The target is a protein-tyrosine-phosphatase from Micromonosporaceae, possibly a single domain of the full protein. Its binding site combines helices, a short strand and a proline-rich loop. The binder is an 82-residue minibinder that meets this site with two helices.

Target sequence: MGEDHQLGGILHVCTGNQARSPIAERLMELGLRRRFGAAADAIYVTSAGTRGPAGSPMQRMAVAELERRAARHDNFVSQLLDLKAVERAHLVLTATRQHRDEIISQVPSAIRHTFTWRELAWLASGLKPGEVPGRYPLDRVARLAWVVTKRRGYLSPPPPEQFDIADPMGRPKQHYRVAAAQIEEAIESILDVL

Starting binder: KKKVNIEELERNIEEFIEYGALVIRVIRKAIEKYKKGKPMTEEEIQKLRNQFIHAADVLNLYYKVIAKEFKELFKEEEEKKK

Co-folded model of the target and the binder:
Amino acid sequence: MGEDHQLGGILHVCTGNQARSPIAERLMELGLRRRFGAAADAIYVTSAGTRGPAGSPMQRMAVAELERRAARHDNFVSQLLDLKAVERAHLVLTATRQHRDEIISQVPSAIRHTFTWRELAWLASGLKPGEVPGRYPLDRVARLAWVVTKRRGYLSPPPPEQFDIADPMGRPKQHYRVAAAQIEEAIESILDVL
Amino acid sequence: KKKVNIEELERNIEEFIEYGALVIRVIRKAIEKYKKGKPMTEEEIQKLRNQFIHAADVLNLYYKVIAKEFKELFKEEEEKKK
């Protein structure tokens, strides 16, 4: 049995893995724990960047946003996106449509389970309790992508630019606050249907 | 992964066709309203615009994936003939 291969789980992706995707990883971790308790342990949540550097800490202002929300920020080290991790994940969630498209271009099978955070939140909107089948939270995570893919044609999409969350790096703390709020809103919406 | 997965290719084609058909139905419904002389509200126009742009993004992804899979399949078939 490999390290984390059987767990699958949720992979969050942005460019540098220092701001947006670390926030998403830790907010997802917190939200899963709050909703499912120990059952959340079956769901591997991680993050990566499409570009380096690997081995870097989370940005200080991203840490501040996690602290504001009582989310964990310890033991984080940035990493480059591993295409095998994309294949193994039940969900790959990205900051922008460009990240999504780049992943799919490199891993065509990922078209089935790769979305932006805000895109998936939109596709999940209006799902009622029990519409994502599965006895355990991991089962529902594994089936969410299939459920929402069929909804695209039946939902009215927002303006497409709303699916992108801007990179706050190199910008004042207000940009981190906006990004974190957008990520949090999307993550909470996704978790509410699991 | 290195080889074309025919079942995945079939699913990608089916999803492309199914989603495309749903988008076309939305467009045709809007055209029929226009033909009946019913003006569209600003909200209706914006929703249709968003639908077109979102559909373009998604269908383009499917097209690129399908095209890549077919290109690899043709390459595999040509190599078998050597």

At the start, the binder's first helix lies against target R112, R152 and G153, while its second runs from the target's P157–P160 loop to I111 and P108. All structures and binding effects here are computed estimates that experiments would need to confirm. Each step mutates the best design so far, initially the starting binder, and is compared with it.

Q: Is the binder predicted to bind worse after Y19F/V65W?

A: Yes, far worse. Binder F19 keeps the tyrosine's packing on target R152 and G153. W65 still meets target P108 and I111 but spreads onto S109 and R112, while binder H54 loses target F163. The bulky tryptophan may shift the second helix, though the missing hydroxyl at 19 could also matter.

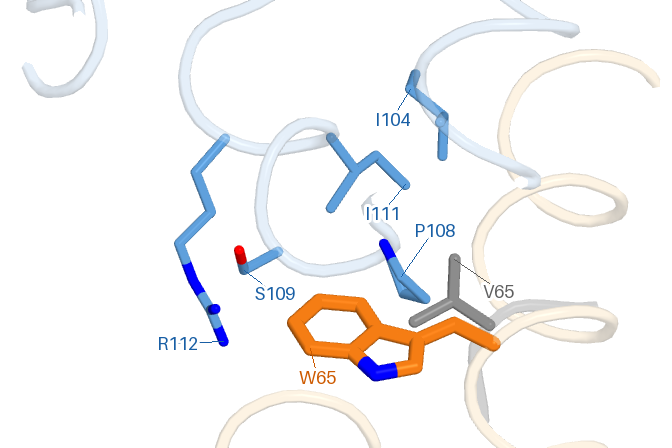
V65W beside target P108, S109, I111 and R112, with the old side chain gray, the new one orange and target residues blue. Here and below, any dashes link polar atoms that lie close in one sampled model; the text goes by what most predictions agree on, which may be fewer bonds.

Q: Does E15G/K68I render the binder less effective in the model?

A: Yes, predicted binding weakens. Glycine removes binder E15's salt bridge to target R112 and generally makes a helix less stable. Isoleucine cannot replace binder K68's hydrogen bond to the backbone of target S105, and it only grazes P108. Either loss could be responsible.

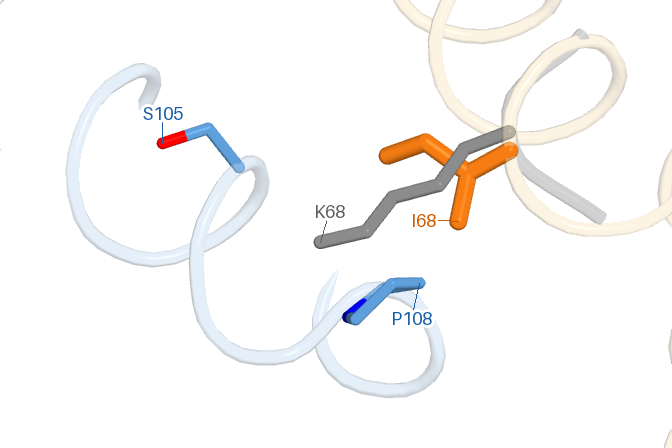
K68I with target S105 and P108.

Q: In which direction is K47E/Y62N predicted to shift affinity?

A: Downward; affinity likely drops. In the second helix, binder E47 gains a hydrogen bond to target S156, which the lysine hardly reached. N62 still touches target I111, but a small polar amide is probably a poorer partner for isoleucine than an aromatic ring. Packing on target G153, Y154 and P108 also recedes.

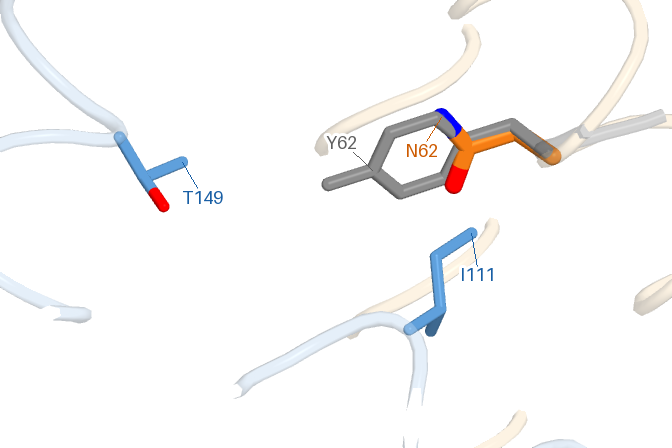
Y62N with target I111 and T149.

Q: What would you expect from E8L/E15K?

A: Expect much weaker binding. Both glutamates in the first helix engage target R112, E8 through a backbone hydrogen bond and E15 through a salt bridge. Their replacements settle elsewhere, L8 on target S109 and K15 on T149. Removing two acids and adding a lysine plausibly suits this arginine-bearing surface poorly.

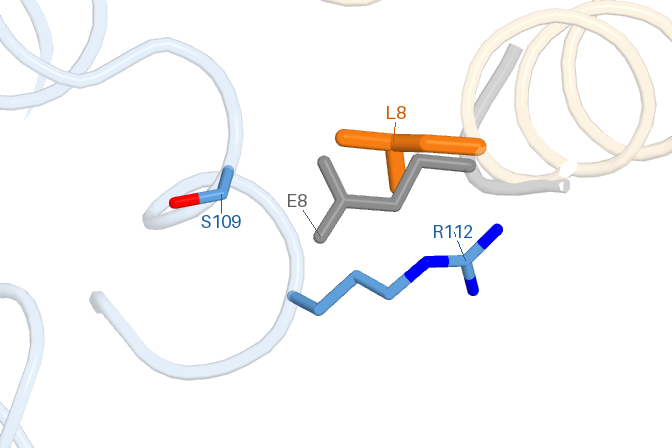
E8L with target S109 and R112.

Q: Up, down or flat: how does E8R/Q51H affect predicted binding?

A: Flat, so the starting binder stays. Binder R8 gives up the hydrogen bond to target R112 and rests on S109, while H51 packs on target P157 as the glutamine did. E8 therefore seems dispensable, which suggests that E15K did more of the damage in the previous step.

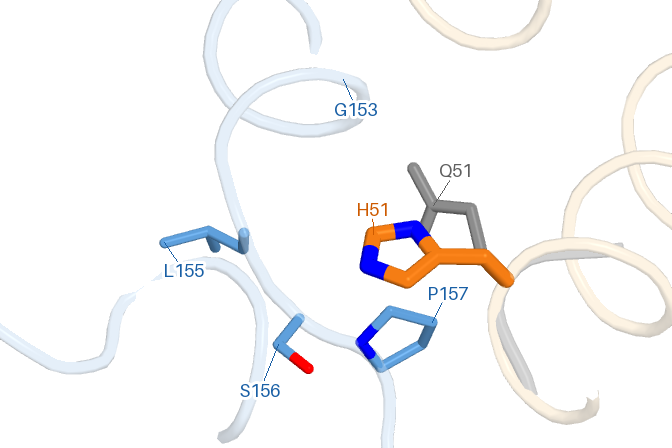
Q51H with target G153, L155, S156 and P157.

Q: Does E15H/H54Q cost any predicted binding?

A: Yes, binding is lost in the model. Binder H15 forms no salt bridge to target R112, and binder R11 and N12 also lose hold of that arginine. Q54 keeps target P157 and trades F163 for W122 and R152. These new contacts, and a hydrogen bond from binder Y19 to target R152, apparently fail to compensate.

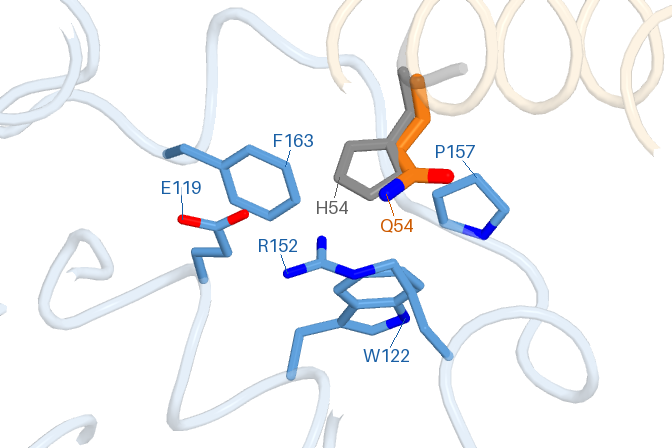
H54Q with target W122, R152, P157 and F163.

Q: Does the model make this a worse binder after Y19E/L22W?

A: Yes, it is predicted to bind worse. Binder E19 replaces ring packing with a salt bridge to target R152, and W22 moves from target G153 and Y154 to R152 and G153. Binder E18 also pairs with target K150. However, binder V65 loses target I111 and binder K68 stops packing on P108, so gains here may come at the expense of fit elsewhere.

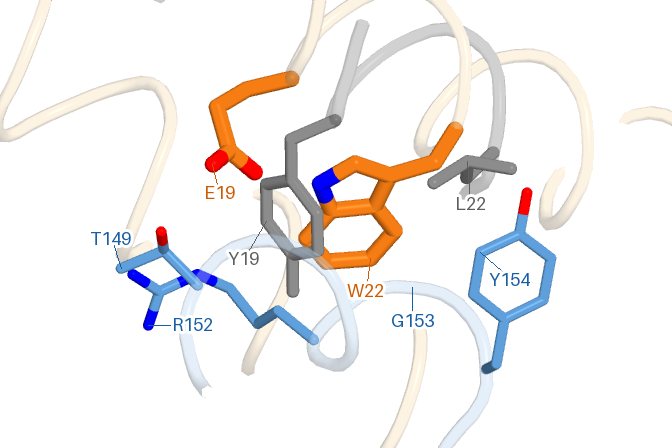
L22W and Y19E with target R152, G153 and Y154.

Q: Is Y19T/Y62I expected to make the binder less effective?

A: Yes, less effective in the prediction. Binder T19 appears too short to reach target R152 and G153, and it makes no lasting contact. I62 keeps the packing on target I111. Both new residues branch at the beta carbon, which helices tend to disfavor, so their effects are hard to separate.

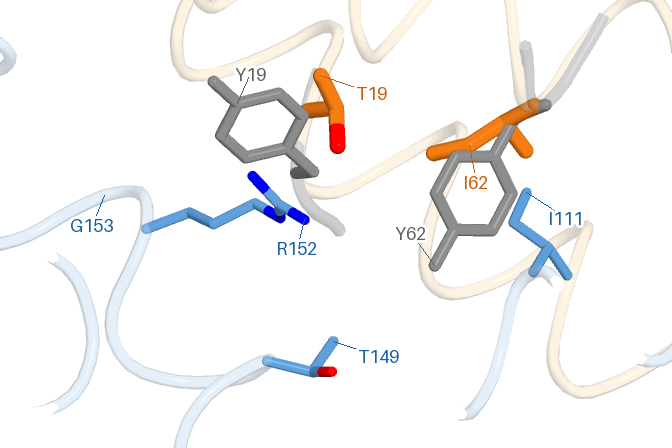
Y62I and Y19T with target I111, R152 and G153.

Q: Which way should I53L/V58Y move affinity?

A: Upward; predicted affinity rises, and this becomes the best design so far. Binder L53 packs on target P160 as the isoleucine did. Where binder V58 only touched target R152, Y58 also packs on R100 and E119 and hydrogen-bonds to both. A long ring tipped with a hydroxyl suits these charged residues and probably drives the gain, although it is not tested alone. Binder Y19 gains a hydrogen bond to target R152, and the improvement comes even though binder E15 loses its salt bridge to R112.

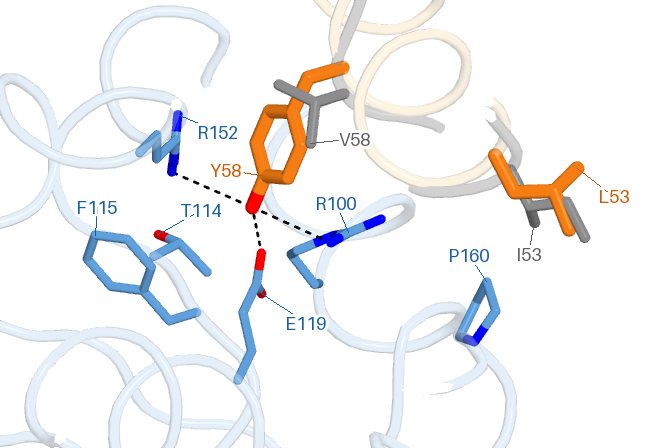
V58Y and I53L with target R100, E119, R152 and P160.

Q: What would you expect if Y19L/V65A were applied to this design?

A: Expect weaker binding, likely. Binder L19 loses the tyrosine's hydrogen bond and packing with target R152, and A65 scarcely reaches target P108, which the valine covered. Both side chains shrink, probably loosening the fit in two places. A new salt bridge from binder K2 to target E87 does not rescue it.

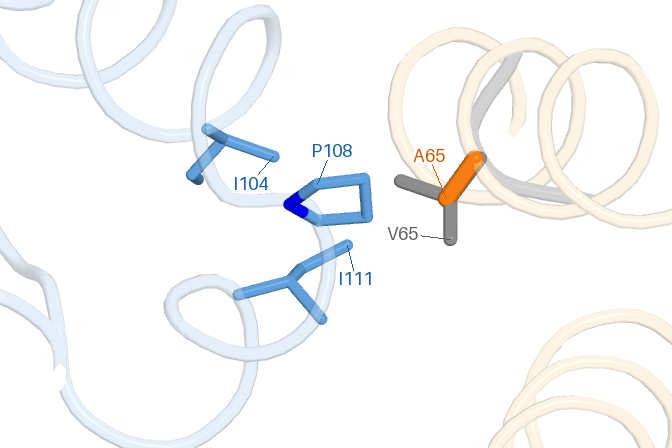
V65A with target I104, P108 and I111.

Q: Up, down or flat: what is the prediction for L61F/Y62A?

A: Down, by a large margin. Beforehand, binder L61 packs on target D101 and Y62 on target I111. Afterward, the model cannot place the binder with confidence, so the new contacts are unknown. Phenylalanine may crowd one spot while alanine leaves a gap at the next, but that is conjecture.

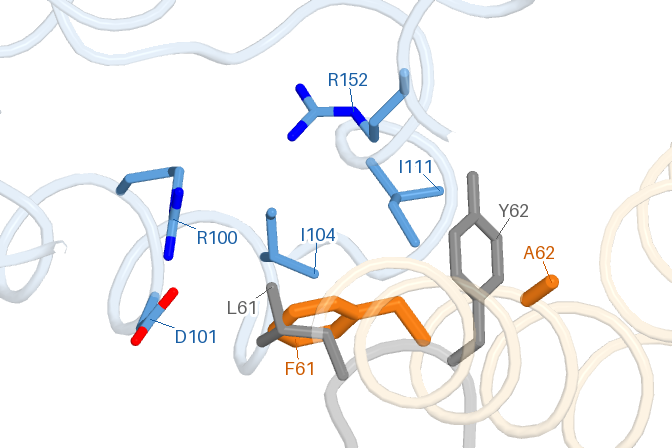
L61F and Y62A with target R100, D101, I104 and I111.

Q: Does E15L/Q51L cost us anything in computed binding?

A: Yes, predicted binding falls. Binder L15 packs on target T149 and K150, where the glutamate only brushed T149, and L51 keeps the contact with target P157. But binder Y58 loses its hydrogen bonds to target R100 and E119, and binder Y19 loses its bond to R152. The added nonpolar contact seems a poor trade for these.

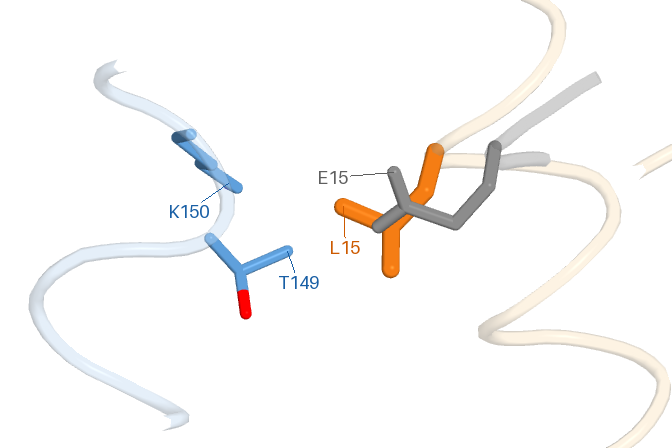
E15L with target T149 and K150.

Q: Is the binder predicted to be worse after H54Y/A55H?

A: No, it is predicted to bind better, and it becomes the best design so far. Binder Y54 keeps the histidine's packing on target W122 and P157, adds F163 and E119, and hydrogen-bonds to E119. Tyrosine offers a ring to the aromatic and proline surfaces and a hydroxyl to the acid. Binder H55 only skims target R152, where the alanine had no steady contact, so Y54 is the likelier contributor. Binder E18 and L22 now pack on R152, and E15 forms a salt bridge with it, while Y19 loses its hydrogen bond there.

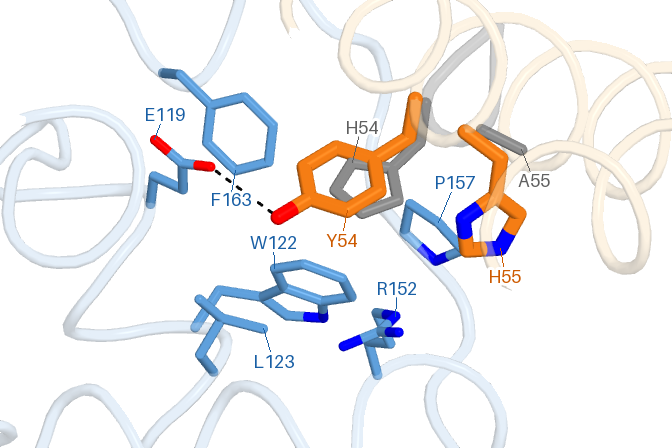
H54Y and A55H with target E119, W122, R152, P157 and F163.

Q: Does K47Y/N50S render the modelled binder less effective?

A: Yes, predicted binding declines. Binder Y47 stays as marginal to target S156 as the lysine was. Binder N50 hydrogen-bonds to the backbone of target P157 and packs on P158 and P159, and the shorter serine loses this grip, which may explain the decline. Target R152 also changes partners, from binder E15, E18 and L22 to Y54 and Y58.

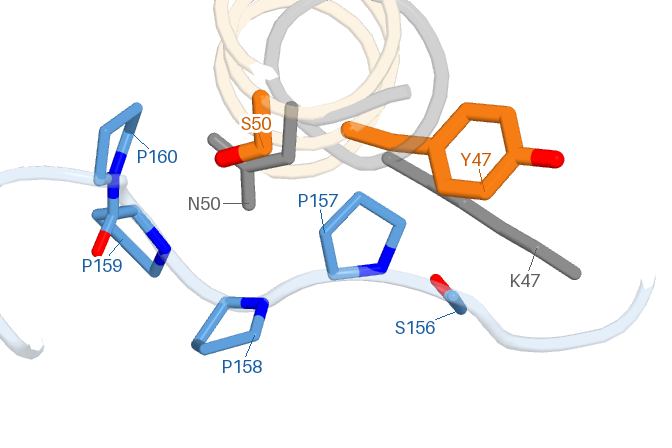
N50S and K47Y with target S156 and prolines P157 to P160.

Q: In which direction is N50G/L61N expected to shift affinity?

A: Sharply downward, by prediction. Binder G50 has no side chain to bond to the target's proline loop and may also loosen the second helix. Binder N61 swaps the leucine's packing on target D101 for a hydrogen bond. This again suggests that N50 matters, though losing the leucine could contribute substantially.

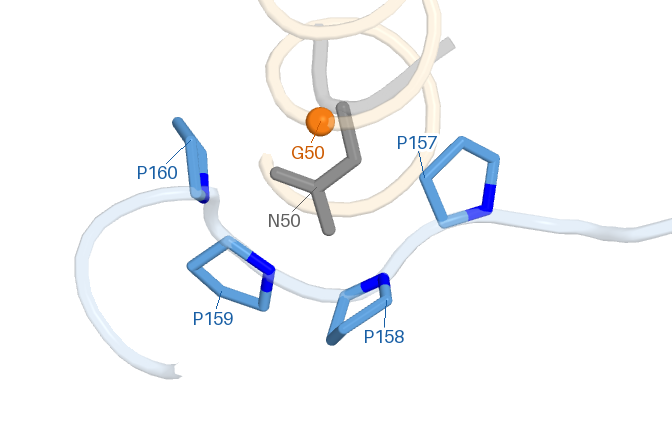
N50G with target P157, P158, P159 and P160.

Q: What would you expect from K47R/R49Q?

A: Expect roughly unchanged binding, so neither mutation is kept. Binder R47 hardly touches target S156, just like the lysine, and Q49 gives up only the arginine's glancing contact with target P160. Both positions sit at the rim of the interface, which probably explains the tolerance.

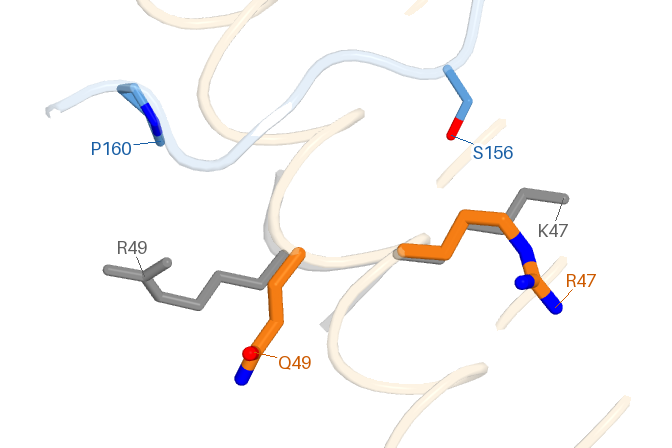
K47R and R49Q with target S156 and P160.

Q: Up, down or flat: how does N12I/E18T affect computed binding?

A: Down. Binder I12 cannot make the asparagine's hydrogen bond to target R112, and T18 no longer packs on target R152. Binder E15's salt bridge to R152 disappears too. The first helix thus seems to loosen its hold on both arginines.

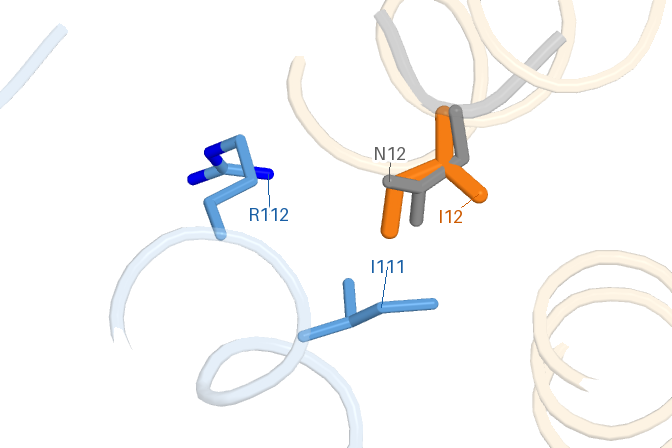
N12I with target I111 and R112.

Q: Does R11D/N12W cost any predicted binding?

A: No cost; predicted binding holds about level, and the best design so far stays. Binder D11 turns a close approach of like charges into a salt bridge with target R112. W12 gives up the hydrogen bond to R112 but packs on target P108 and I111. The gains and losses may cancel, so the N12 bond appears replaceable.

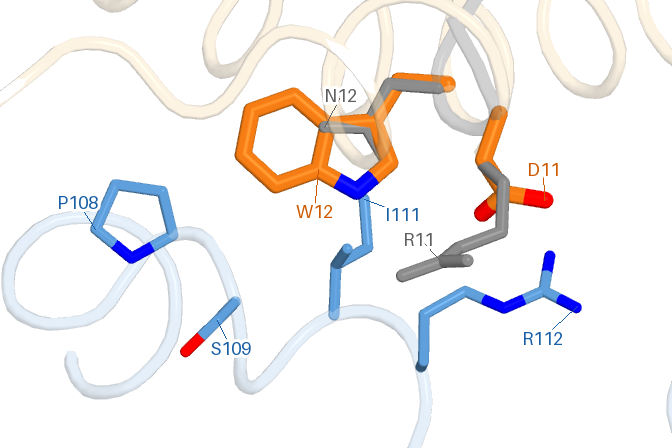
N12W and R11D with target P108, I111 and R112.

The best design overall carries I53L/H54Y/A55H/V58Y. It is predicted to bind better than the starting binder, and its interface is modelled with confidence.

Final binder: KKKVNIEELERNIEEFIEYGALVIRVIRKAIEKYKKGKPMTEEEIQKLRNQFLYHADYLNLYYKVIAKEFKELFKEEEEKKK

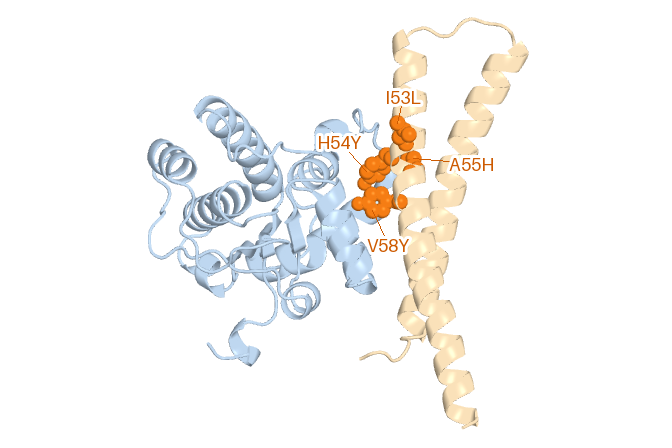
The whole final complex, with the target pale blue, the binder pale orange and the side chains that differ from the start as orange spheres.

The predictions favor a second helix with tyrosines at binder positions 54 and 58. Both hydrogen-bond to target E119, while Y54 packs on W122, P157 and F163 and Y58 also bonds to R100, which pairs with binder D57. Along the target's proline loop, they favor asparagine at binder 50 for the backbone hydrogen bond and an aliphatic residue at 53. Further along, they favor keeping binder L61, Y62, V65 and K68 against target D101, I111, P108 and S105, respectively.

On the first helix, the predictions favor glutamate at binder 15 and 18 and tyrosine at 19 beside target R152, with a polar partner for R112 at 11 or 12. Binder positions 8, 47, 49 and 51 seem more forgiving. The changes to avoid are those that shorten binder N50 or Y19, remove the acid at 15, greatly resize 65, or gain a new contact while disturbing established ones. Because every mutation comes paired with another, these preferences for single positions remain inferences.